# Side-chain replacements in a minibinder against a putative pre-16S rRNA nuclease

The target is a putative pre-16S rRNA nuclease from Candidatus Cloacimonadota.

Target sequence: MTPRGRVLAIDYGEKRVGLALSDPLRIFAKPYLVVPNTGFKPLVARLTGIIESQQVGLVVLGMPYAIEGGDTLKTTETKAFKLKLEKRLDVPVVAWDERYSTADAISELIKLGYGWKERRKLQDAMAATVILKDYLESLRREP

Starting binder: QKLSKDELRAILLGLYRFYVKELGRPANLNEEGIRKLSADELRELIAFVKEEIAEAIAEAAADADDDADQ

Folding the sequences together gives this model.
Amino acid sequence: MTPRGRVLAIDYGEKRVGLALSDPLRIFAKPYLVVPNTGFKPLVARLTGIIESQQVGLVVLGMPYAIEGGDTLKTTETKAFKLKLEKRLDVPVVAWDERYSTADAISELIKLGYGWKERRKLQDAMAATVILKDYLESLRREP
Amino acid sequence: QKLSKDELRAILLGLYRFYVKELGRPANLNEEGIRKLSADELRELIAFVKEEIAEAIAEAAADADDDADQ
């Protein structure tokens, strides 16, 4: 069973949350939004609205594991966020290991010719896009 | 007059390249995944990317109107 619908990728941060969306066939990935993080309740309300309006069937949450393994404060916060999301969302939430990302969000924006002001606005959503791209590519590698 | 899968893939890649290079929008298209799509699925994805292009053009027009403010 594969959940139907678009994939929403989340780059969770203490102050801001970056979002990226796929198409319904899970081939195309793009940045979507950067939203402020003013607490779990307003954040989950915003995410629920996006899931409904954009026909999202799966959430992929980037996990900021330390290179050496184990949990950092950021890892612990993101794991807690995942658990809270799973209780509130009607779609599955999958963790995605960021330690071996194939691209750097800022570098990708520089390649496209974005200036520093635009890069600051977009970098969190582009980080989510890298998570989404890597996740979608992993689906095609599995026999 | 029906388009082949190869013709549909070429159209899709052209639209994607226009979106990224001419409109300057960040995006990724999984080219390996395209090879496994049916002709109907390719048409669906083409329609999706056309809509993304239309939205990007509309956003650019709205930004220009803001510059012309009182």

Structures and outcomes are computed rather than measured, with each change's effect inferred from how a model rates the predicted interface.

## Candidate 1: methionine in place of Arg25, histidine in place of Leu37, alanine in place of Glu44, tyrosine in place of Phe48

The starting binder is the first parent, or best design so far. How do these replacements in its loops and third helix fare?

Result: Predicted binding is greatly reduced, and the model cannot place the binder confidently. In the parent, Leu37 contacts target Ile27, Glu44 meets target Leu25, and Phe48 nestles among target Arg6, Asp23, Pro24 and Phe28. Added polarity may disturb this packing, though no replacement can be singled out.

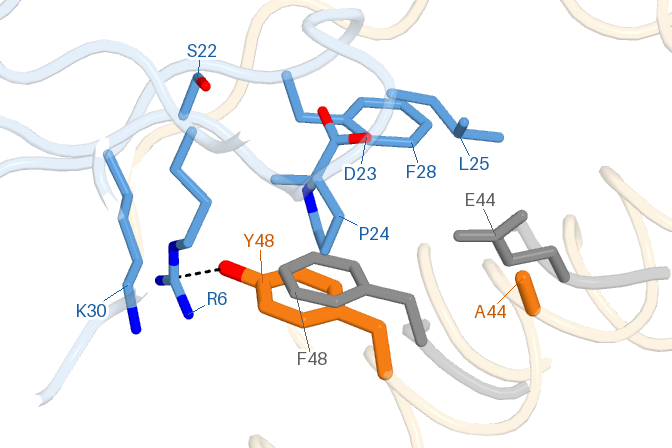
Tyrosine in place of Phe48 and alanine in place of Glu44 near target Pro24, Leu25 and Phe28, with old side chains gray, new ones orange and target residues blue. Dashes in these pictures mark polar contacts in a single prediction; some don't hold up in repeat predictions, and the text doesn't count them.

## Candidate 2: serine in place of Ala27, histidine in place of Asn28

What follows from changing two neighbors in the binder's first loop?

Result: The candidate is predicted to bind far more weakly. His28 keeps the backbone hydrogen bond to target Ala29 and adds a hydrogen bond to target Glu137, while Ser27 reaches target Lys30 as well as Phe28. However, binder Gly24 loses its hydrogen bond to target Tyr114, and binder Glu44 leaves target Leu25. These losses may outweigh the local gains.

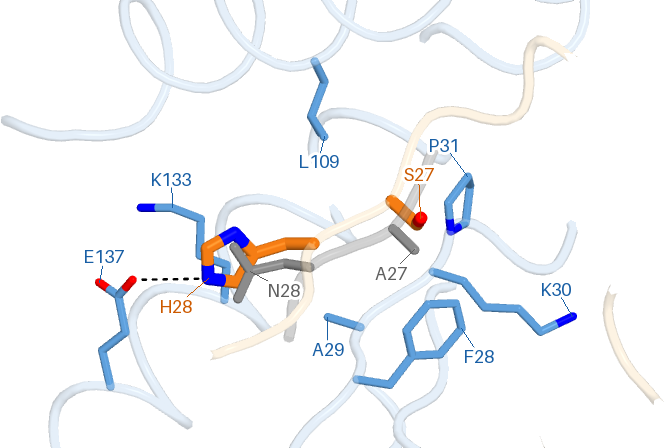
Histidine in place of Asn28 and serine in place of Ala27, with target Phe28, Ala29, Lys30 and Glu137.

## Candidate 3: tyrosine in place of Leu29, phenylalanine in place of Gly33

What do aromatic rings do in the binder's first loop and second helix?

Result: They are predicted to weaken binding sharply, leaving no reliable arrangement. The parent's Leu29 lies against target Ile27 and Phe28, while its Gly33 grazes target Ile27 and Arg140. There may be too little room for both rings.

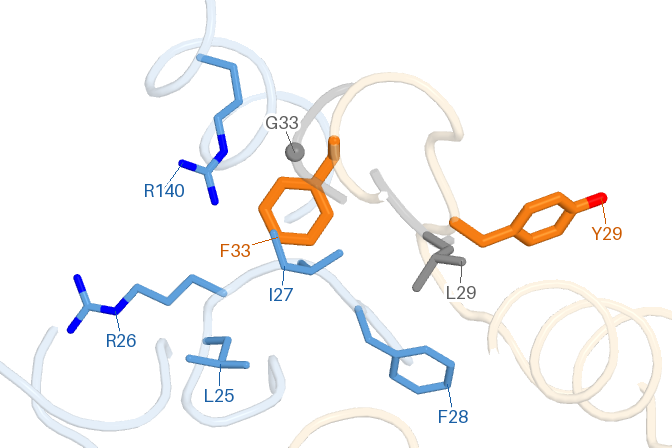
Tyrosine in place of Leu29 and phenylalanine in place of Gly33, overlaid on the parent's pose near target Ile27, Phe28 and Arg140.

## Candidate 4: arginine in place of Asn28, methionine in place of Ile34, alanine in place of Glu41, tyrosine in place of Phe48

How does the binder respond to changes running from its first loop to its third helix?

Result: It is much less likely to bind, by the model, and its position becomes uncertain. In the parent, Asn28 rests against target Lys133 and Glu41 against target Leu25. Arginine could repel that lysine, and alanine offers less packing surface. Binder Tyr48 recurs, again without being tested alone.

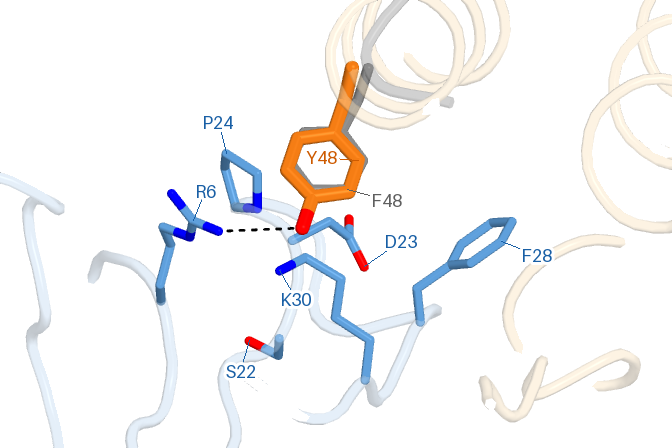
Tyrosine in place of Phe48, with target Arg6, Asp23, Pro24 and Phe28.

## Candidate 5: methionine in place of Glu44, lysine in place of Leu45

What if the binder's third helix loses one charge and gains another next door?

Result: Predicted binding falls steeply, and no dependable complex emerges. The parent's Leu45 contacts target Asp23 and Ile27. Lysine might pair with the aspartate, but burying its charge beside isoleucine could cost more. Methionine's share is unknown.

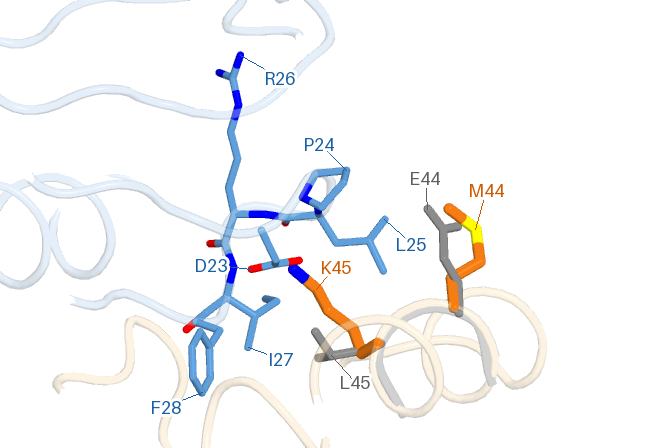
Lysine in place of Leu45 and methionine in place of Glu44, overlaid on the parent's pose near target Asp23, Leu25 and Ile27.

## Candidate 6: arginine in place of Leu29, methionine in place of Leu37

What comes of exchanging two leucines in the binder's loops?

Result: The pair is predicted to diminish binding greatly, and the model settles on no placement. Both leucines cover target Ile27 in the parent. Methionine stays hydrophobic, so charged arginine seems the likelier mismatch.

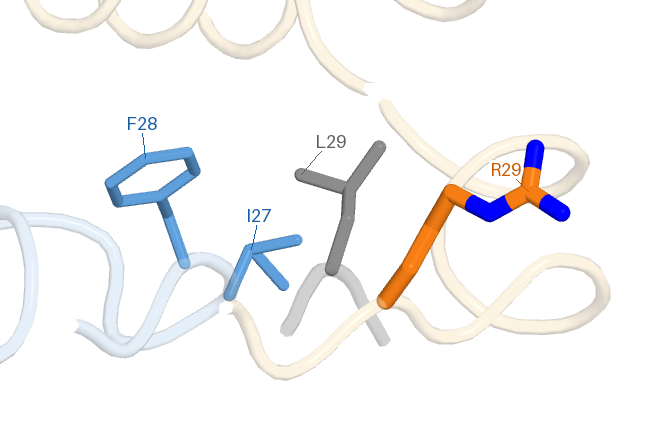
Arginine in place of Leu29, overlaid on the parent's pose beside target Ile27 and Phe28.

## Candidate 7: isoleucine in place of Tyr16, aspartate in place of Glu52

How do shorter side chains serve the binder's first and third helices?

Result: Much weaker binding is predicted, with no trustworthy geometry. The parent's Tyr16 contacts target Phe28, and its Glu52 forms a salt bridge with target Lys30. Isoleucine is hydrophobic and aspartate is acidic, but each may lack the necessary reach.

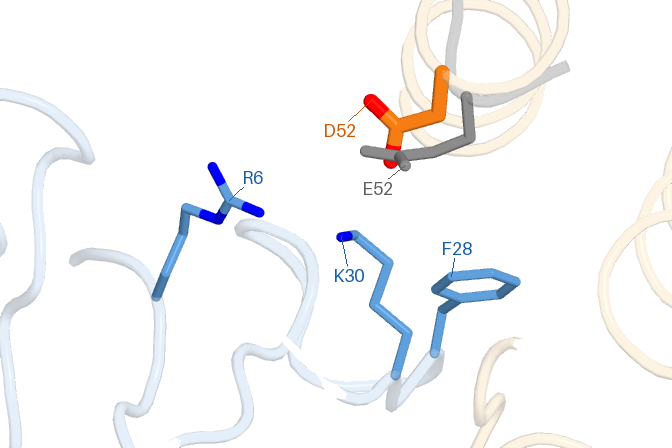
Aspartate in place of Glu52, overlaid on the parent's pose near target Arg6, Phe28 and Lys30.

## Candidate 8: lysine in place of Leu37, arginine in place of Phe48

What is the effect of positive charges in the binder's second loop and third helix?

Result: By the model, binding becomes far less likely, and the binder's location is unresolved. Hydrophobic side chains that covered target Ile27 and Phe28 become charged, and the new arginine could also repel target Arg6.

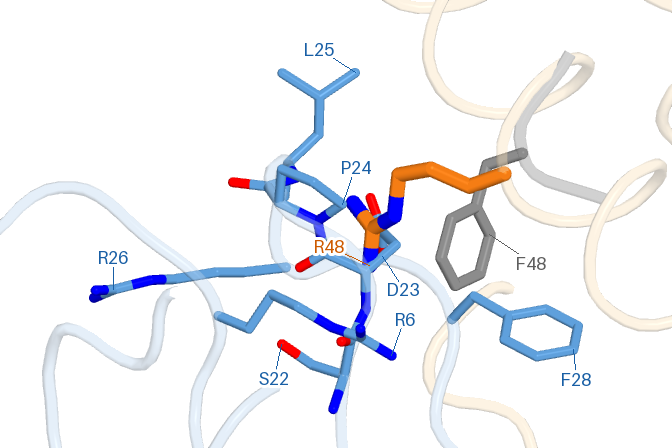
Arginine in place of Phe48, overlaid on the parent's pose among target Arg6, Asp23, Pro24 and Phe28.

## Candidate 9: lysine in place of Gly24, tryptophan in place of Ile34, tyrosine in place of Leu37, valine in place of Phe48

What happens when three binder residues grow and one shrinks?

Result: Predicted binding is heavily reduced, without a convincing complex. The parent's Gly24 hydrogen-bonds through its backbone to target Tyr114, and lysine may reshape that loop. The new rings could crowd target Ile27, while valine could leave a gap beside target Pro24.

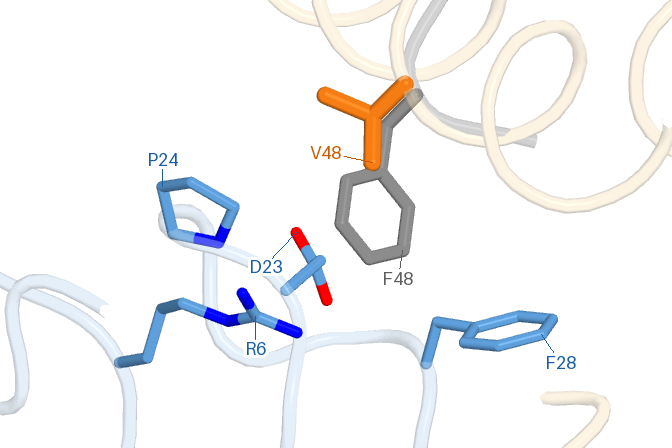
Valine in place of Phe48, overlaid on the parent's pose with target Arg6, Asp23, Pro24 and Phe28.

## Candidate 10: valine in place of Pro26, tyrosine in place of Leu29, alanine in place of Gly33, aspartate in place of Glu59

How do two loop and two helix replacements affect the binder?

Result: It is predicted to bind much more weakly and cannot be positioned reliably. The parent's Pro26 sits among target Pro31, Leu109, Leu112, Tyr114 and Met126, where its ring probably both fills a hydrophobic patch and stiffens the loop. Binder Tyr29, shared with candidate 3, is another suspect, whereas Glu59 has no lasting contact to lose.

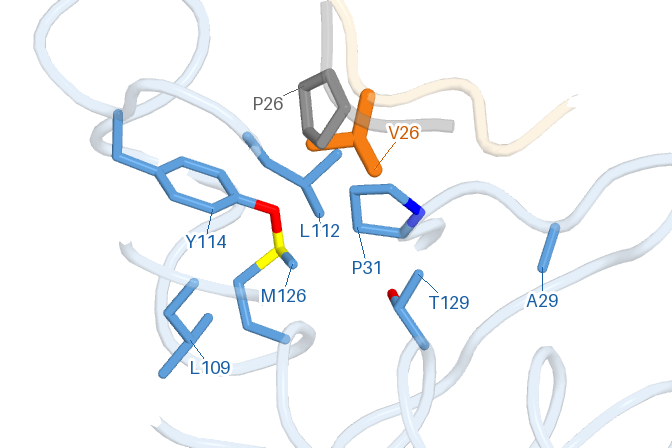
Valine in place of Pro26, with target Pro31, Leu109, Leu112, Tyr114 and Met126.

## Candidate 11: isoleucine in place of Arg9, threonine in place of Asn28, leucine in place of Val49, arginine in place of Lys50

What do these changes to the binder's first helix, first loop and third helix produce?

Result: The candidate is predicted to bind more tightly and becomes the parent, carrying all four replacements forward. Thr28 retains the backbone hydrogen bond to target Ala29 and the contact with target Lys133. Leu49, like valine, meets target Phe28, and binder Ile34 now settles against target Ile27. Binder positions 9 and 50 make no persistent target contact before or after. The larger leucine may fit more snugly, but its contribution is not isolated.

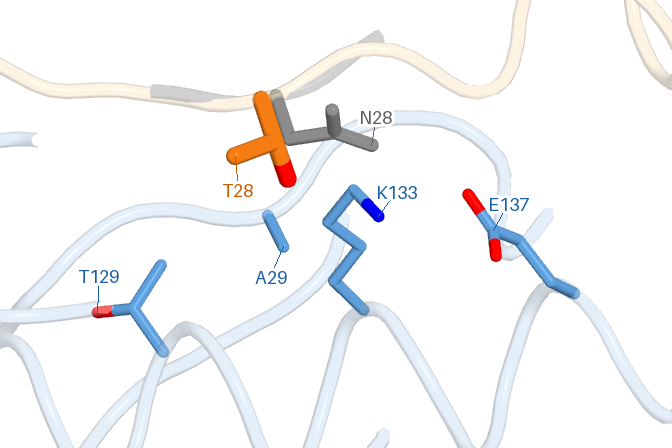
Threonine in place of Asn28, with target Ala29, Thr129, Lys133 and Glu137.

## Candidate 12: glutamate in place of Ile34, phenylalanine in place of Leu45, aspartate in place of Phe48, lysine in place of Glu52

How does the new parent take these replacements in its second and third helices?

Result: They are predicted to weaken binding severely, leaving the arrangement in doubt. Acids replace hydrophobic side chains beside target Ile27 and Phe28, while the salt-bridge partner of target Lys30 turns positive. Buried charge and repulsion are both plausible causes.

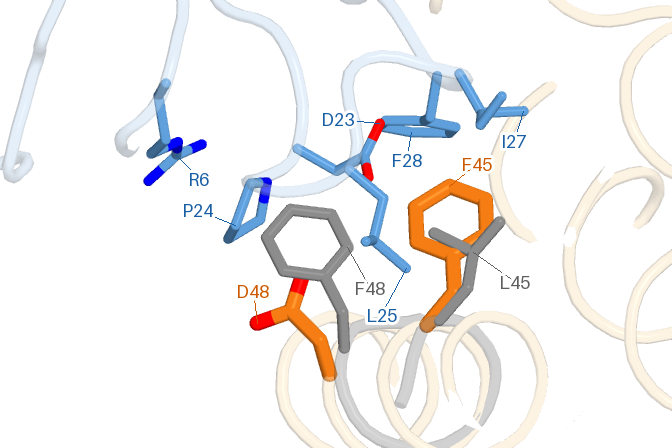
Aspartate in place of Phe48 and phenylalanine in place of Leu45, overlaid on the parent's pose near target Asp23, Ile27 and Phe28.

## Candidate 13: glutamine in place of Lys36, glutamine in place of Glu41

What if the binder's second and third helices each lose a charge?

Result: The candidate is far less likely to bind, by the model, which finds no convincing placement. The parent's Lys36 only brushes target Arg140 and Glu142, and its Glu41 contacts target Leu25. These modest contacts do not explain so large a loss.

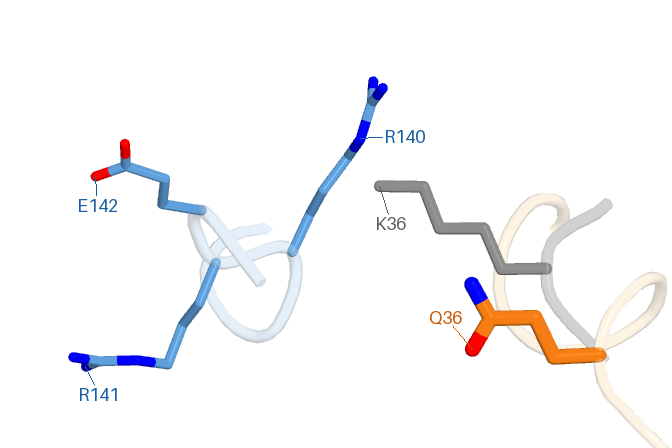
Glutamine in place of Lys36, with target Arg140, Arg141 and Glu142.

## Candidate 14: valine in place of Ile34, glutamine in place of Glu41

How does binder Gln41 fare alongside a smaller residue in the second helix?

Result: Predicted binding is improved, and both replacements pass into the new parent. Gln41 keeps the contact with target Leu25, while Val34 only skims target Ile27. A neutral amide may suit the leucine better than a charge, though the contacts do not settle this. Since Gln41 is tolerated here, replacing binder Lys36 looks the likelier problem in candidate 13.

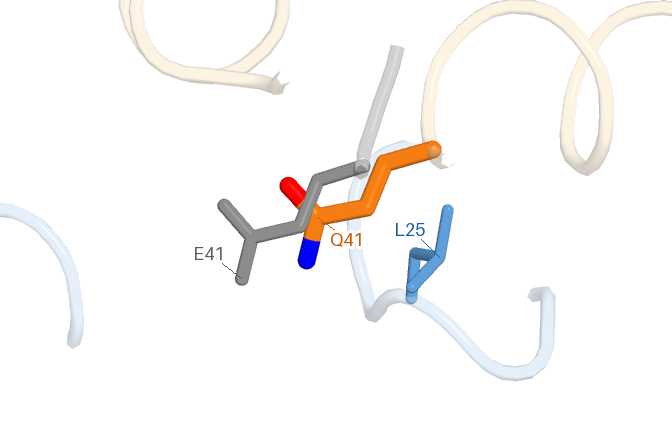
Glutamine in place of Glu41, beside target Leu25.

## Candidate 15: valine in place of Leu45, asparagine in place of Asp66

What follows from replacements toward opposite ends of the binder's third helix?

Result: They are predicted to diminish binding sharply. Val45 touches target Leu25 instead of Asp23 and Ile27, and Asn66 loses a faint contact with target Lys117. The binder's loop also shifts, gaining target Tyr114 while its Arg25 leaves target Trp116 and its Pro26 leaves target Leu109 and Gly113. Valine may be too short to seat the helix as leucine does.

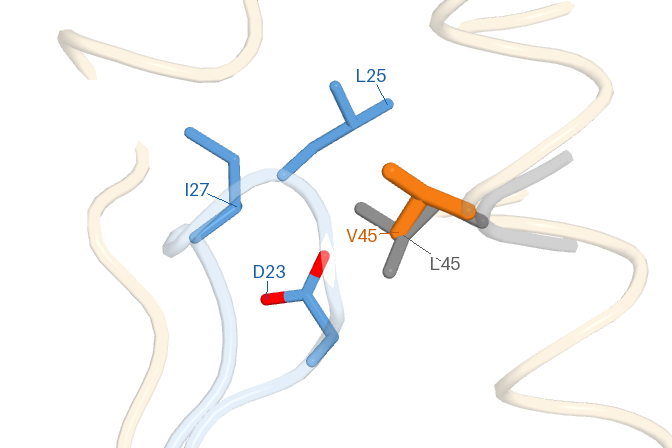
Valine in place of Leu45, with target Asp23, Leu25 and Ile27.

## Candidate 16: arginine in place of Tyr16, serine in place of Asp63, arginine in place of Asp66, glutamate in place of Asp67

What happens when the binder's first helix and acidic end change together?

Result: The candidate is predicted to bind far more weakly. The parent's Asp63 contacts target Lys117 and its Asp67 forms a salt bridge there, and neither interaction survives. Arg16 still meets target Phe28, but binder Tyr19 leaves that ring as binder Leu12 arrives. Lost charge pairing and altered aromatic packing may both contribute.

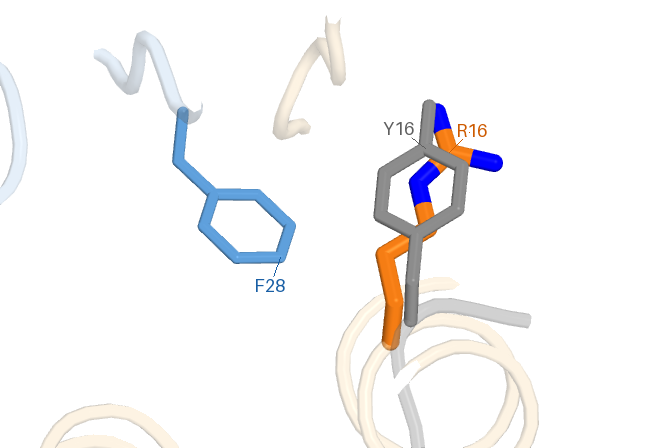
Arginine in place of Tyr16, beside target Phe28.

## Candidate 17: leucine in place of Arg25, tryptophan in place of Leu29

How does the binder's first loop respond to less charge and a large ring?

Result: Predicted binding drops greatly, with no reliable complex to inspect. The parent's Arg25 lies against target Trp116, possibly gaining an attraction between charge and ring that leucine cannot offer. Tryptophan may crowd target Ile27 and Phe28, as suspected for tyrosine.

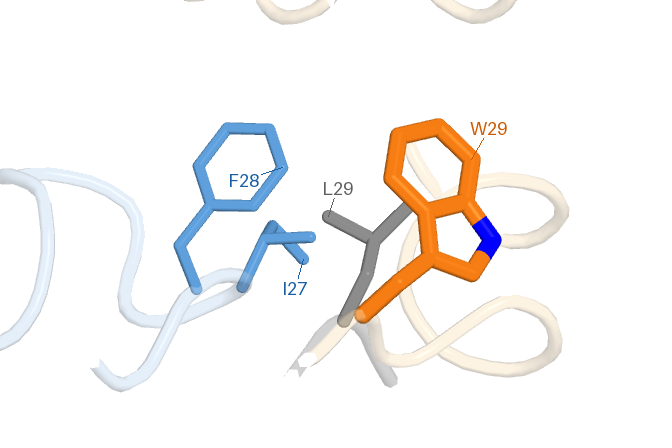
Tryptophan in place of Leu29, with target Ile27 and Phe28.

## The resulting design and what the target wants

Candidate 14 is the overall best and is predicted to bind far more tightly than the start. It carries Ile9, Thr28, Val34, Gln41, Leu49 and Arg50.

Final binder: QKLSKDELIAILLGLYRFYVKELGRPATLNEEGVRKLSADQLRELIAFLREEIAEAIAEAAADADDDADQ

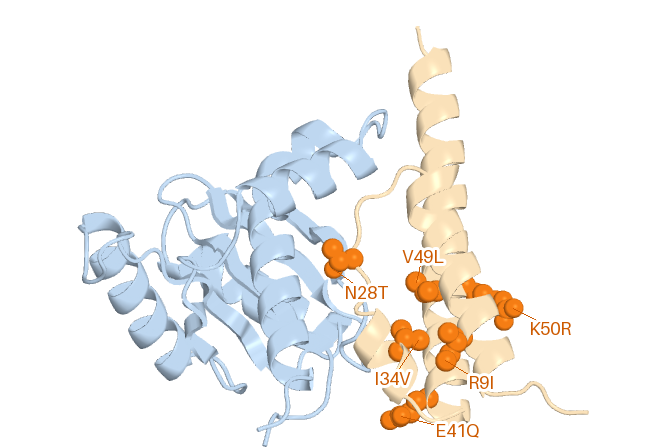
The whole final complex, with the target pale blue, the binder pale orange and side chains that differ from the start as orange spheres.

Because replacements always come in groups, preferences at single positions are inferences. The predictions favor hydrophobic cover for target Ile27 and Phe28: aromatic rings at binder positions 16, 19 and 48, and leucines at 29, 37, 45 and 49. In the binder's loop, they favor Pro26 against target Pro31, Leu109 and Met126, Arg25 against target Trp116, and a compact residue at 28. The backbones of binder Thr28 and Asn30 hydrogen-bond to target Ala29 and Ile27, respectively.

Around this core, the favored binder pairs Glu52 with target Lys30, Asp67 with target Lys117, Lys36 with the backbone of target Arg140, and neutral Gln41 with target Leu25. The predictions argue against putting charge into the hydrophobic core, placing large rings at binder position 29, shortening binder Leu45 or Phe48, and giving up the salt bridges.